Client: The target is a DUF3990 domain-containing protein from Bacteroidales: MIRLYHGSNMAIEQIDLSRSKRGKDFGQGFYLNANPDQAMEMAIRTARFMNEGQPPLSCFDFDETKADKARLHIKVFTDYSEEWAEFVVMNRKNASDIPAHSYDIVIGPIADDTVGVQIRRYMMGYLSAAALVEELKFKGNHAVQYFFGTHRAIEILKHIEL

The starting nanobody, numbered sequentially along its chain, is: EVQLLESGGGLVQAGDSLRLSCAASGRTSSIQAYGWFRQAPGKEREFVAAIRTDDGSTYYADSVKGRFTISRDNAKNTVYLQMNSLKPEDTAIYYCAANTNPGILSALIKGAYDYWGQGTQVTVSS

Backbone model:
């Protein structure tokens, strides 16, 4: 079991997949981070919403064994790769409400601002896939994101009161 | 802090065996998994094998399954990679890594590893 965090400008009472934005790295869905410092940093940036000055940090337990027993489709990217880059590009280009993939859960490296710039250059034809991956492995922060894209995936998460 | 030091690399012939060692020191009690990764010339660093510290569960990349064995000596804080039936495509720099992040799948993810050794060269001639 792994503890995952969501930092935002609002405390999360219930996860609503219909409110998530399109064109994100792994698609429209709910994104969590195993690093509480990175999640807290995001929450602090949006903490103006909180009356007490405490950032809204939501905490969830993810039972990987339960997800496997439920036969959820889980994609794990072990690192930045051409496959990862093509997957991210596919999802970022998807302007429709129809998911570009059928995974319930996707786990892999994050596309932060630095990585996002290189991905955009690749999409515009300025970098080959191999060159992009080389740049990402050199410059990437190696943070990991957990994507939950279906109601079945959300049902595995247990909200934890802090 | 955790420090990792690999040893045991070298030049061998195809079909030979080689054992890599990784000595861990420092605050090792927080480590949830040890892993071996490798980087061949001109290629991405890739997952090879991992072992969890809580139950000793092991994981292998498909390319090495049945040939490589990861193991751990808790008393010596040492992780081993026994490499049998070596092939020229196994030629790479091999890195030991340690992961303090919880979760089963985190053992497979390079980005979940907090500490890295300097690497040891393995060269397999045909």
């Amino acid at each position: 079991m792994i503890r995952l965090y969501h930092g935002s400008n609002m405390a999360i009472e219930q996860i609503d997949l219909s409110r998530s934005k399109r064109g994100k790295d792994f698609g429209q869905g709910f994104y969590l981070n195993a690093n509480p410092d990175q999640a807290m940093e995001m929450a602090i940036r949006t903490a103006r919403f909180m009356n007490e000055g405490q950032p809204p940090l939501s905490c969830f337990d993810f039972d990987e064994t339960k997800a496997d027993k439920a036969r959820l489709h889980i994609k794990v990217f072990t690192d930045y790769s051409e496959e990862w880059a093509e997957f991210v590009v596919m999802n970022r280009k998807n302007a429709s409400d129809i998911p570009a993939h059928s995974y319930d859960i996707v786990i892999g490296p994050i596309a932060d601002d630095t990585v996002g710039v290189q991905i955009r250059r690749y999409m515009m034809g300025y970098l080959s896939a191999a060159a992009l991956v080389e740049e990402l492995k050199f410059k990437g922060n190696h943070a990991v994101q957990y994507f939950f894209g279906t109601h079945r995936a959300i049902e595995i998460l247990k909200h934890i009161e802090l | 802090e955790v420090q990792l030091l690999e040893s045991g690399g070298g030049l061998v012939q195809a079909g030979d065996s080689l054992r890599l060692s990784c000595a861990a020191s420092g605050r090792t009690s927080s480590i949830q998994a040890y892993g071996w990764f490798r980087q061949a010339p001109g290629k991405e660093r890739e997952f090879v094998a991992a072992i969890r510290t809580d139950d000793g569960s092991t994981y292998y990349a498909d390319s090495v399954k049945g040939r490589f064995t990861i193991s751990r000596d808790n008393a010596k804080n040492t992780v081993y990679l026994q490499m049998n039936s070596l092939k020229p495509e196994d030629t790479a720099i091999y890195y030991c890594a340690a992961n303090t992040n919880p979760g089963i799948l985190s053992a497979l993810i390079k980005g979940a590893y907090d500490y890295w050794g300097q690497g040891t060269q393995v060269t397999v001639s045909s």

Where do they meet?

Consultant: The nanobody's CDR3 lies across hydrophobic target strand residues V76, I107 and V144, flanked by acidic E64 and D79. All structures and binding effects here are computed, not measured.

Client: Every replacement is in the binder's CDR3. What does G111K do, where glycine grazes target H142 and V144?

Consultant: Predicted affinity decreases, so the start remains the running best. No reliable pose emerges; perhaps the charged lysine fits poorly here.

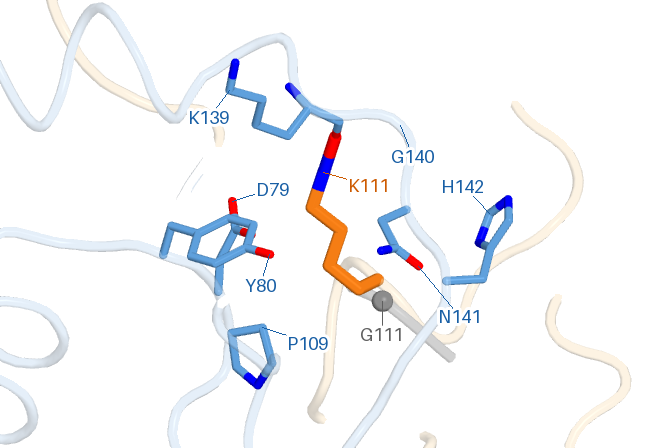
G111K, with the old residue gray, the new orange, and target residues including Y80, N141 and H142 blue. Dashes in these pictures mark polar contacts in a single prediction; the text goes by what most predictions agree on, which may be fewer bonds.

Client: And L105F? The leucine rests against target E64, V76 and I107, and its backbone hydrogen-bonds to E64.

Consultant: This candidate is superior by the score and becomes the running best. Phenylalanine keeps the backbone bond and reaches target F62 and I74, probably filling the hydrophobic patch more fully. Elsewhere, binder N101 gains hydrogen bonds, while binder K110 loses its backbone bond with target T78.

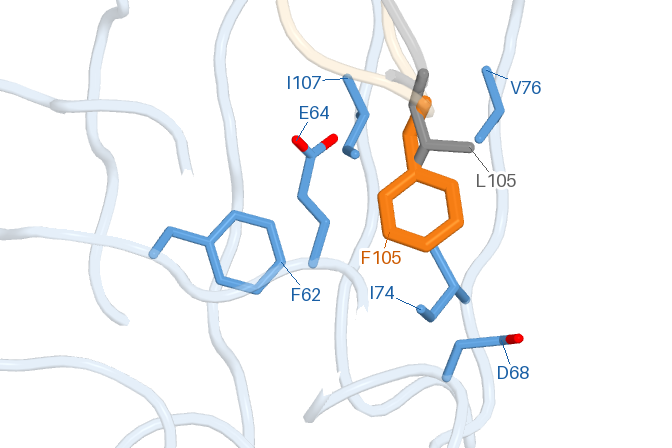
L105F beside target F62, E64, I74, V76 and I107.

Client: What about I104F? The isoleucine touches target E64 and bonds to it through the backbone.

Consultant: Computed binding goes down sharply, and the binder cannot be placed with confidence. The ring may disturb the backbone's approach to E64.

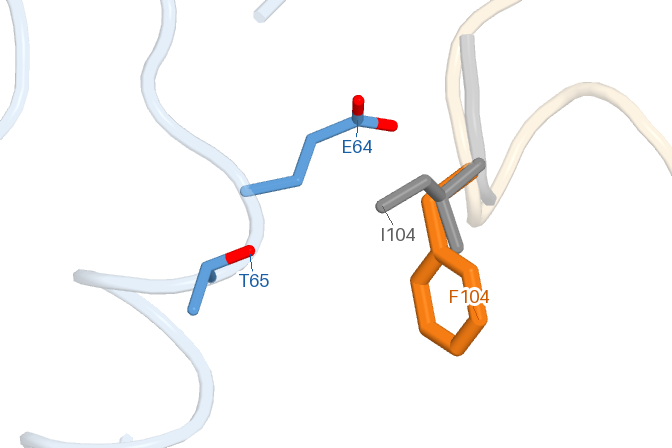
I104F near target E64 and T65.

Client: In K110A, the lysine being replaced forms a salt bridge with target D79. How does that fare?

Consultant: It is predicted to stabilize the complex, so the running best now carries L105F and K110A. Alanine still touches D79, and the backbone bond with target T78 returns. Binder E44 also shifts from target K137 toward S81 and E82. A short side chain plausibly lets the backbones meet, outweighing the salt bridge.

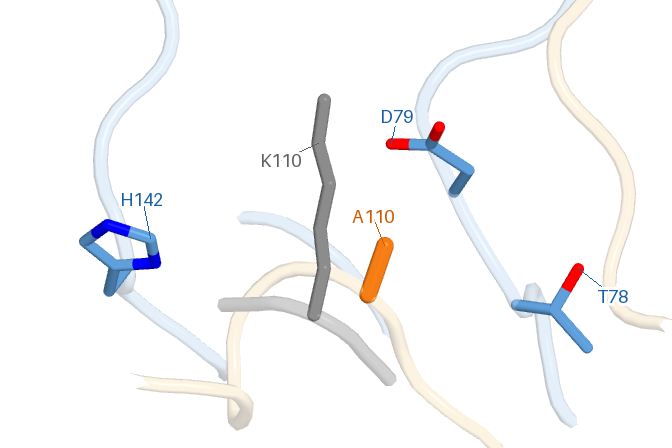
K110A with target T78, D79 and H142.

Client: Then A110Q, replacing that alanine next to target T78 and D79?

Consultant: The candidate is inferior by the score. Glutamine hydrogen-bonds to D79, but the T78 backbone bond disappears and binder E44 returns to target K137. This suggests that backbone pairing is worth more here than a side-chain bond.

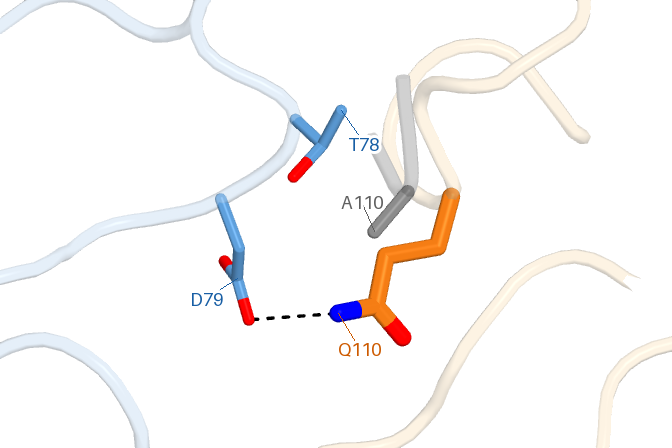
A110Q beside target T78 and D79.

Client: What of S106A? The serine only brushes target E64 and Y146.

Consultant: Predicted affinity is essentially unchanged, and the serine stays. Alanine brushes Y146 too, so the hydroxyl seems to contribute little.

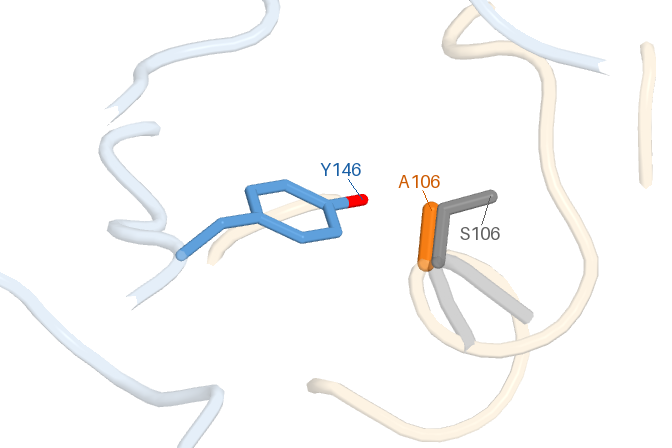
S106A near target Y146.

Client: How about F105K? The ring lies against target F62, E64, I74, V76 and I107.

Consultant: Computed binding holds level, and the running best keeps phenylalanine. Lysine loses F62 but retains the other contacts and forms a salt bridge with target D68. Its long carbon chain probably stands in for the ring, with the new charge pair making up the difference.

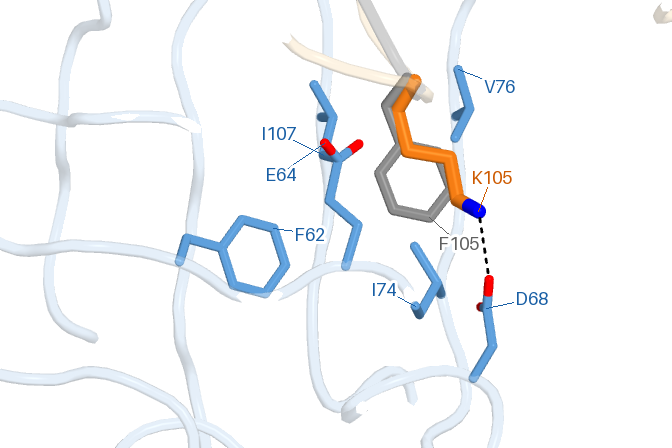
F105K among target F62, E64, D68, I74, V76 and I107.

Client: And G111L, with glycine now skimming target N141, H142 and V144?

Consultant: The score is about the same, so glycine remains. Leucine settles against target Y80, P109 and H142, though these contacts bring no net gain. There appears to be room, which suggests that lysine's earlier trouble involves charge more than bulk.

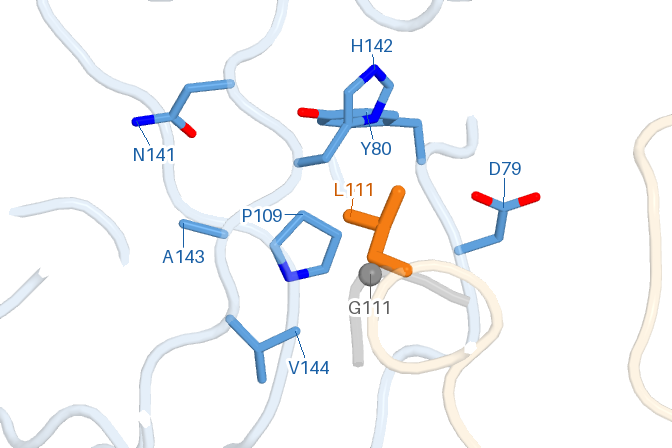
G111L with target Y80, P109, H142 and V144.

Client: What happens with Y113G? That tyrosine has no lasting contact with the target.

Consultant: It is predicted to impair binding severely, leaving no dependable pose. Target contacts don't explain this. The tyrosine may support CDR3's own shape, or glycine may make the loop too flexible.

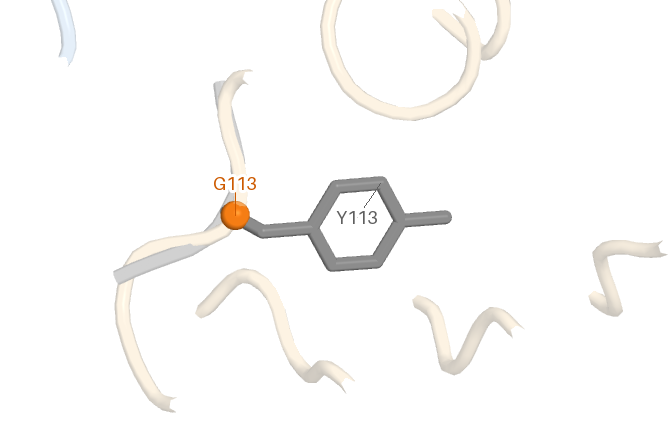
Y113G laid onto the earlier design's pose, with no target residue close enough to draw.

Client: And I109L? The isoleucine sits against target V76, T78, I107 and V144.

Consultant: Predicted affinity hardly moves, and isoleucine is kept. Leucine holds I107 and V144 but loses V76 and T78. Either aliphatic shape seems adequate.

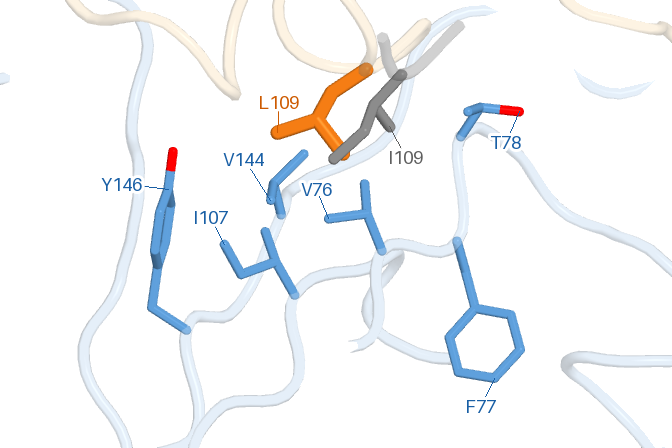
I109L near target V76, T78, I107 and V144.

Client: What about Y113A, at the tyrosine without a steady target partner?

Consultant: This candidate is far inferior by the score, with no trustworthy placement. Alanine is less flexible than glycine, so the missing tyrosine side chain is the likelier cause of both results.

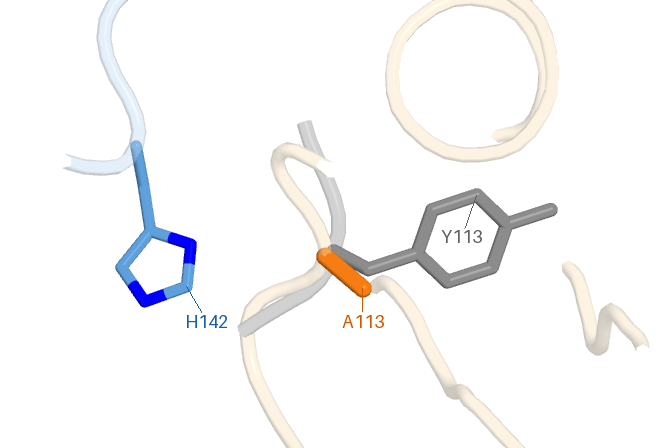
Y113A laid onto the earlier design's pose, near target H142.

Client: How does S106K do, at the serine lightly touching target E64 and Y146?

Consultant: Computed binding goes down. Lysine only grazes target A34, V144 and Y146, although binder G111 gains a backbone bond to target H142. A long, charged side chain without an acidic partner probably suits this largely nonpolar spot poorly.

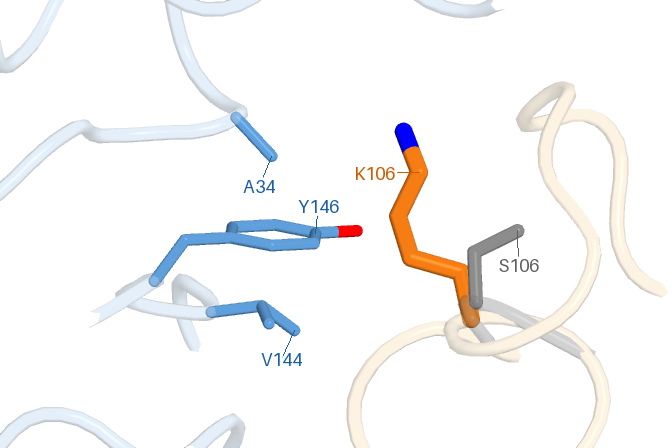
S106K beside target A34, V144 and Y146.

Client: And P102M? The proline makes faint contact with target M1 and I2.

Consultant: It is predicted to destabilize the complex. Methionine merely brushes I2. Binder N101 gains contacts, but framework E44 and F47 lose theirs with target E82 and T78. Proline's rigidity may help position the loop.

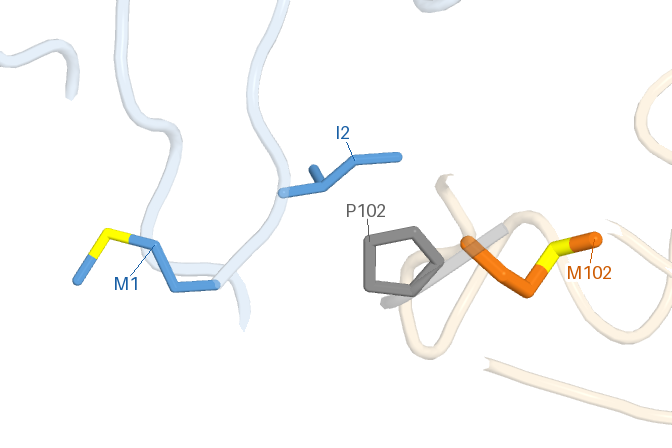
P102M near target M1 and I2.

Client: What does F105G do to the position covering target F62, E64, I74, V76 and I107?

Consultant: Predicted affinity decreases steeply, and no credible pose remains. Leucine, phenylalanine and lysine all lay carbon against this patch. Glycine cannot, which suggests that this side chain anchors the loop.

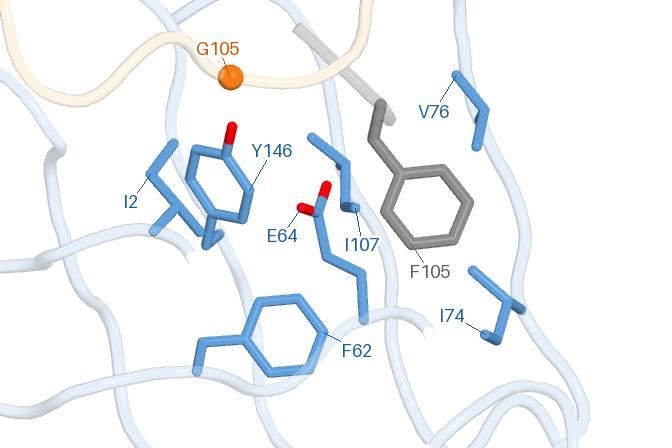
F105G laid onto the earlier design's pose, with target F62, E64, I74, V76 and I107.

Client: And A112L, where alanine just reaches target V144?

Consultant: It is predicted to improve binding, and joins L105F and K110A in the running best. Leucine makes firm contact with V144, probably extending the hydrophobic cover over the strand. Framework G42 and R45 gain hydrogen bonds to target K137 and G140, while a few contacts elsewhere loosen.

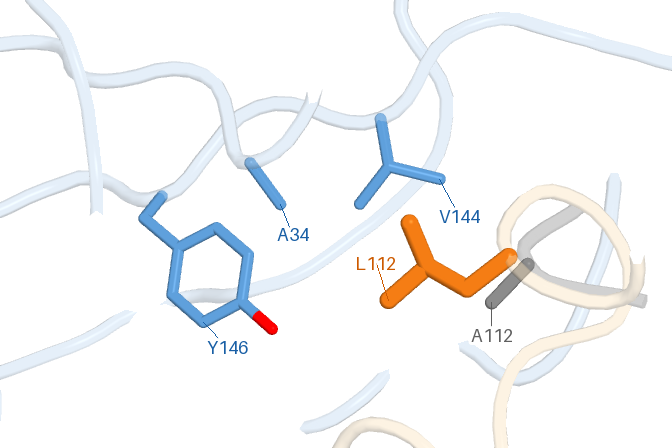
A112L beside target A34, V144 and Y146.

Client: How does S106A fare on this background, with serine grazing target I2, E64 and Y146?

Consultant: Computed binding is about level, so serine stays. Alanine makes the same light contacts, though binder G42 loses its bond to target K137. Either small residue seems to serve.

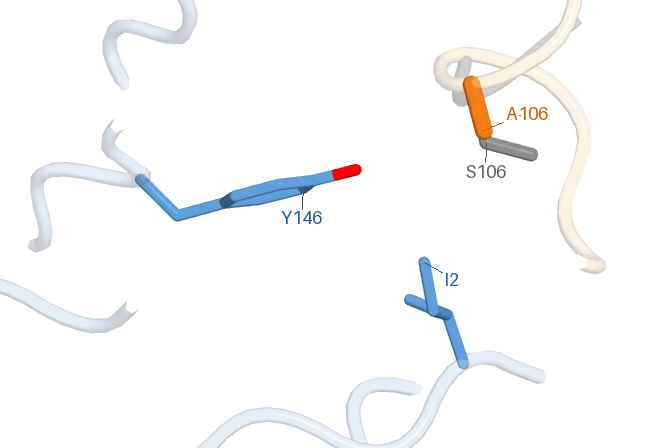
S106A near target I2 and Y146.

Client: And Y113T? The tyrosine now has slight contact with target N141.

Consultant: Predicted affinity decreases greatly, and the pose is unresolved. So light a contact hardly explains that. Threonine, like glycine and alanine, probably cannot supply the support that the ring gives the loop.

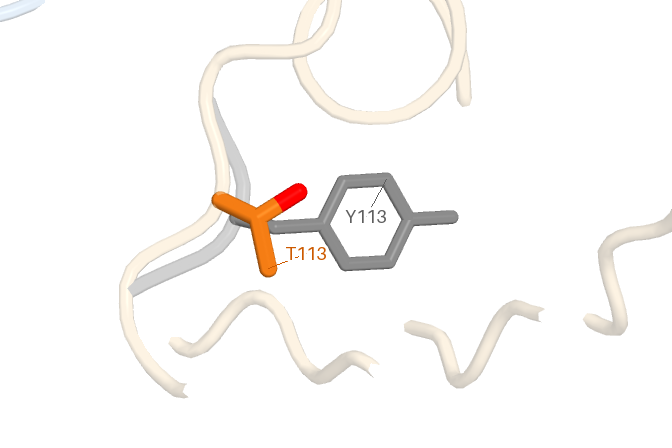
Y113T laid onto the earlier design's pose, with no target residue within drawing range.

Client: Which design is best overall?

Consultant: The one carrying L105F, K110A and A112L. It is far superior to the start by the score, and its interface is confidently predicted. Its sequence is: EVQLLESGGGLVQAGDSLRLSCAASGRTSSIQAYGWFRQAPGKEREFVAAIRTDDGSTYYADSVKGRFTISRDNAKNTVYLQMNSLKPEDTAIYYCAANTNPGIFSALIAGLYDYWGQGTQVTVSS

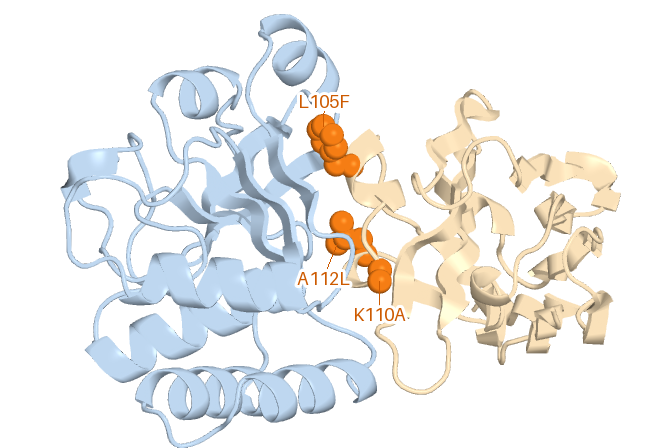
The final complex, with the target pale blue, the binder pale orange and the side chains that differ from the start as orange spheres.

Client: So what does this target want from a binder?

Consultant: The predictions favor hydrophobic cover over its strands, edged by backbone hydrogen bonds. Binder position 105 needs a large side chain over target I74, V76 and I107, with phenylalanine and lysine doing about equally well. Isoleucine or leucine suits binder 109, and leucine at 112 adds contact with target V144. Alanine at binder 110 appears to ease backbone pairing with target T78, while the backbones of 104 and 105 bond to target E64. Framework Q39, G42, E44, R45, F47 and W116 add contacts, though their contributions are untested.

In the binder, the predictions also favor keeping P102, I104 and Y113, with a small residue at 106. They disfavor glycine at 105, phenylalanine at 104, lysine or glutamine at 110, lysine at 106 or 111, and shrinking Y113, however little it touches the target.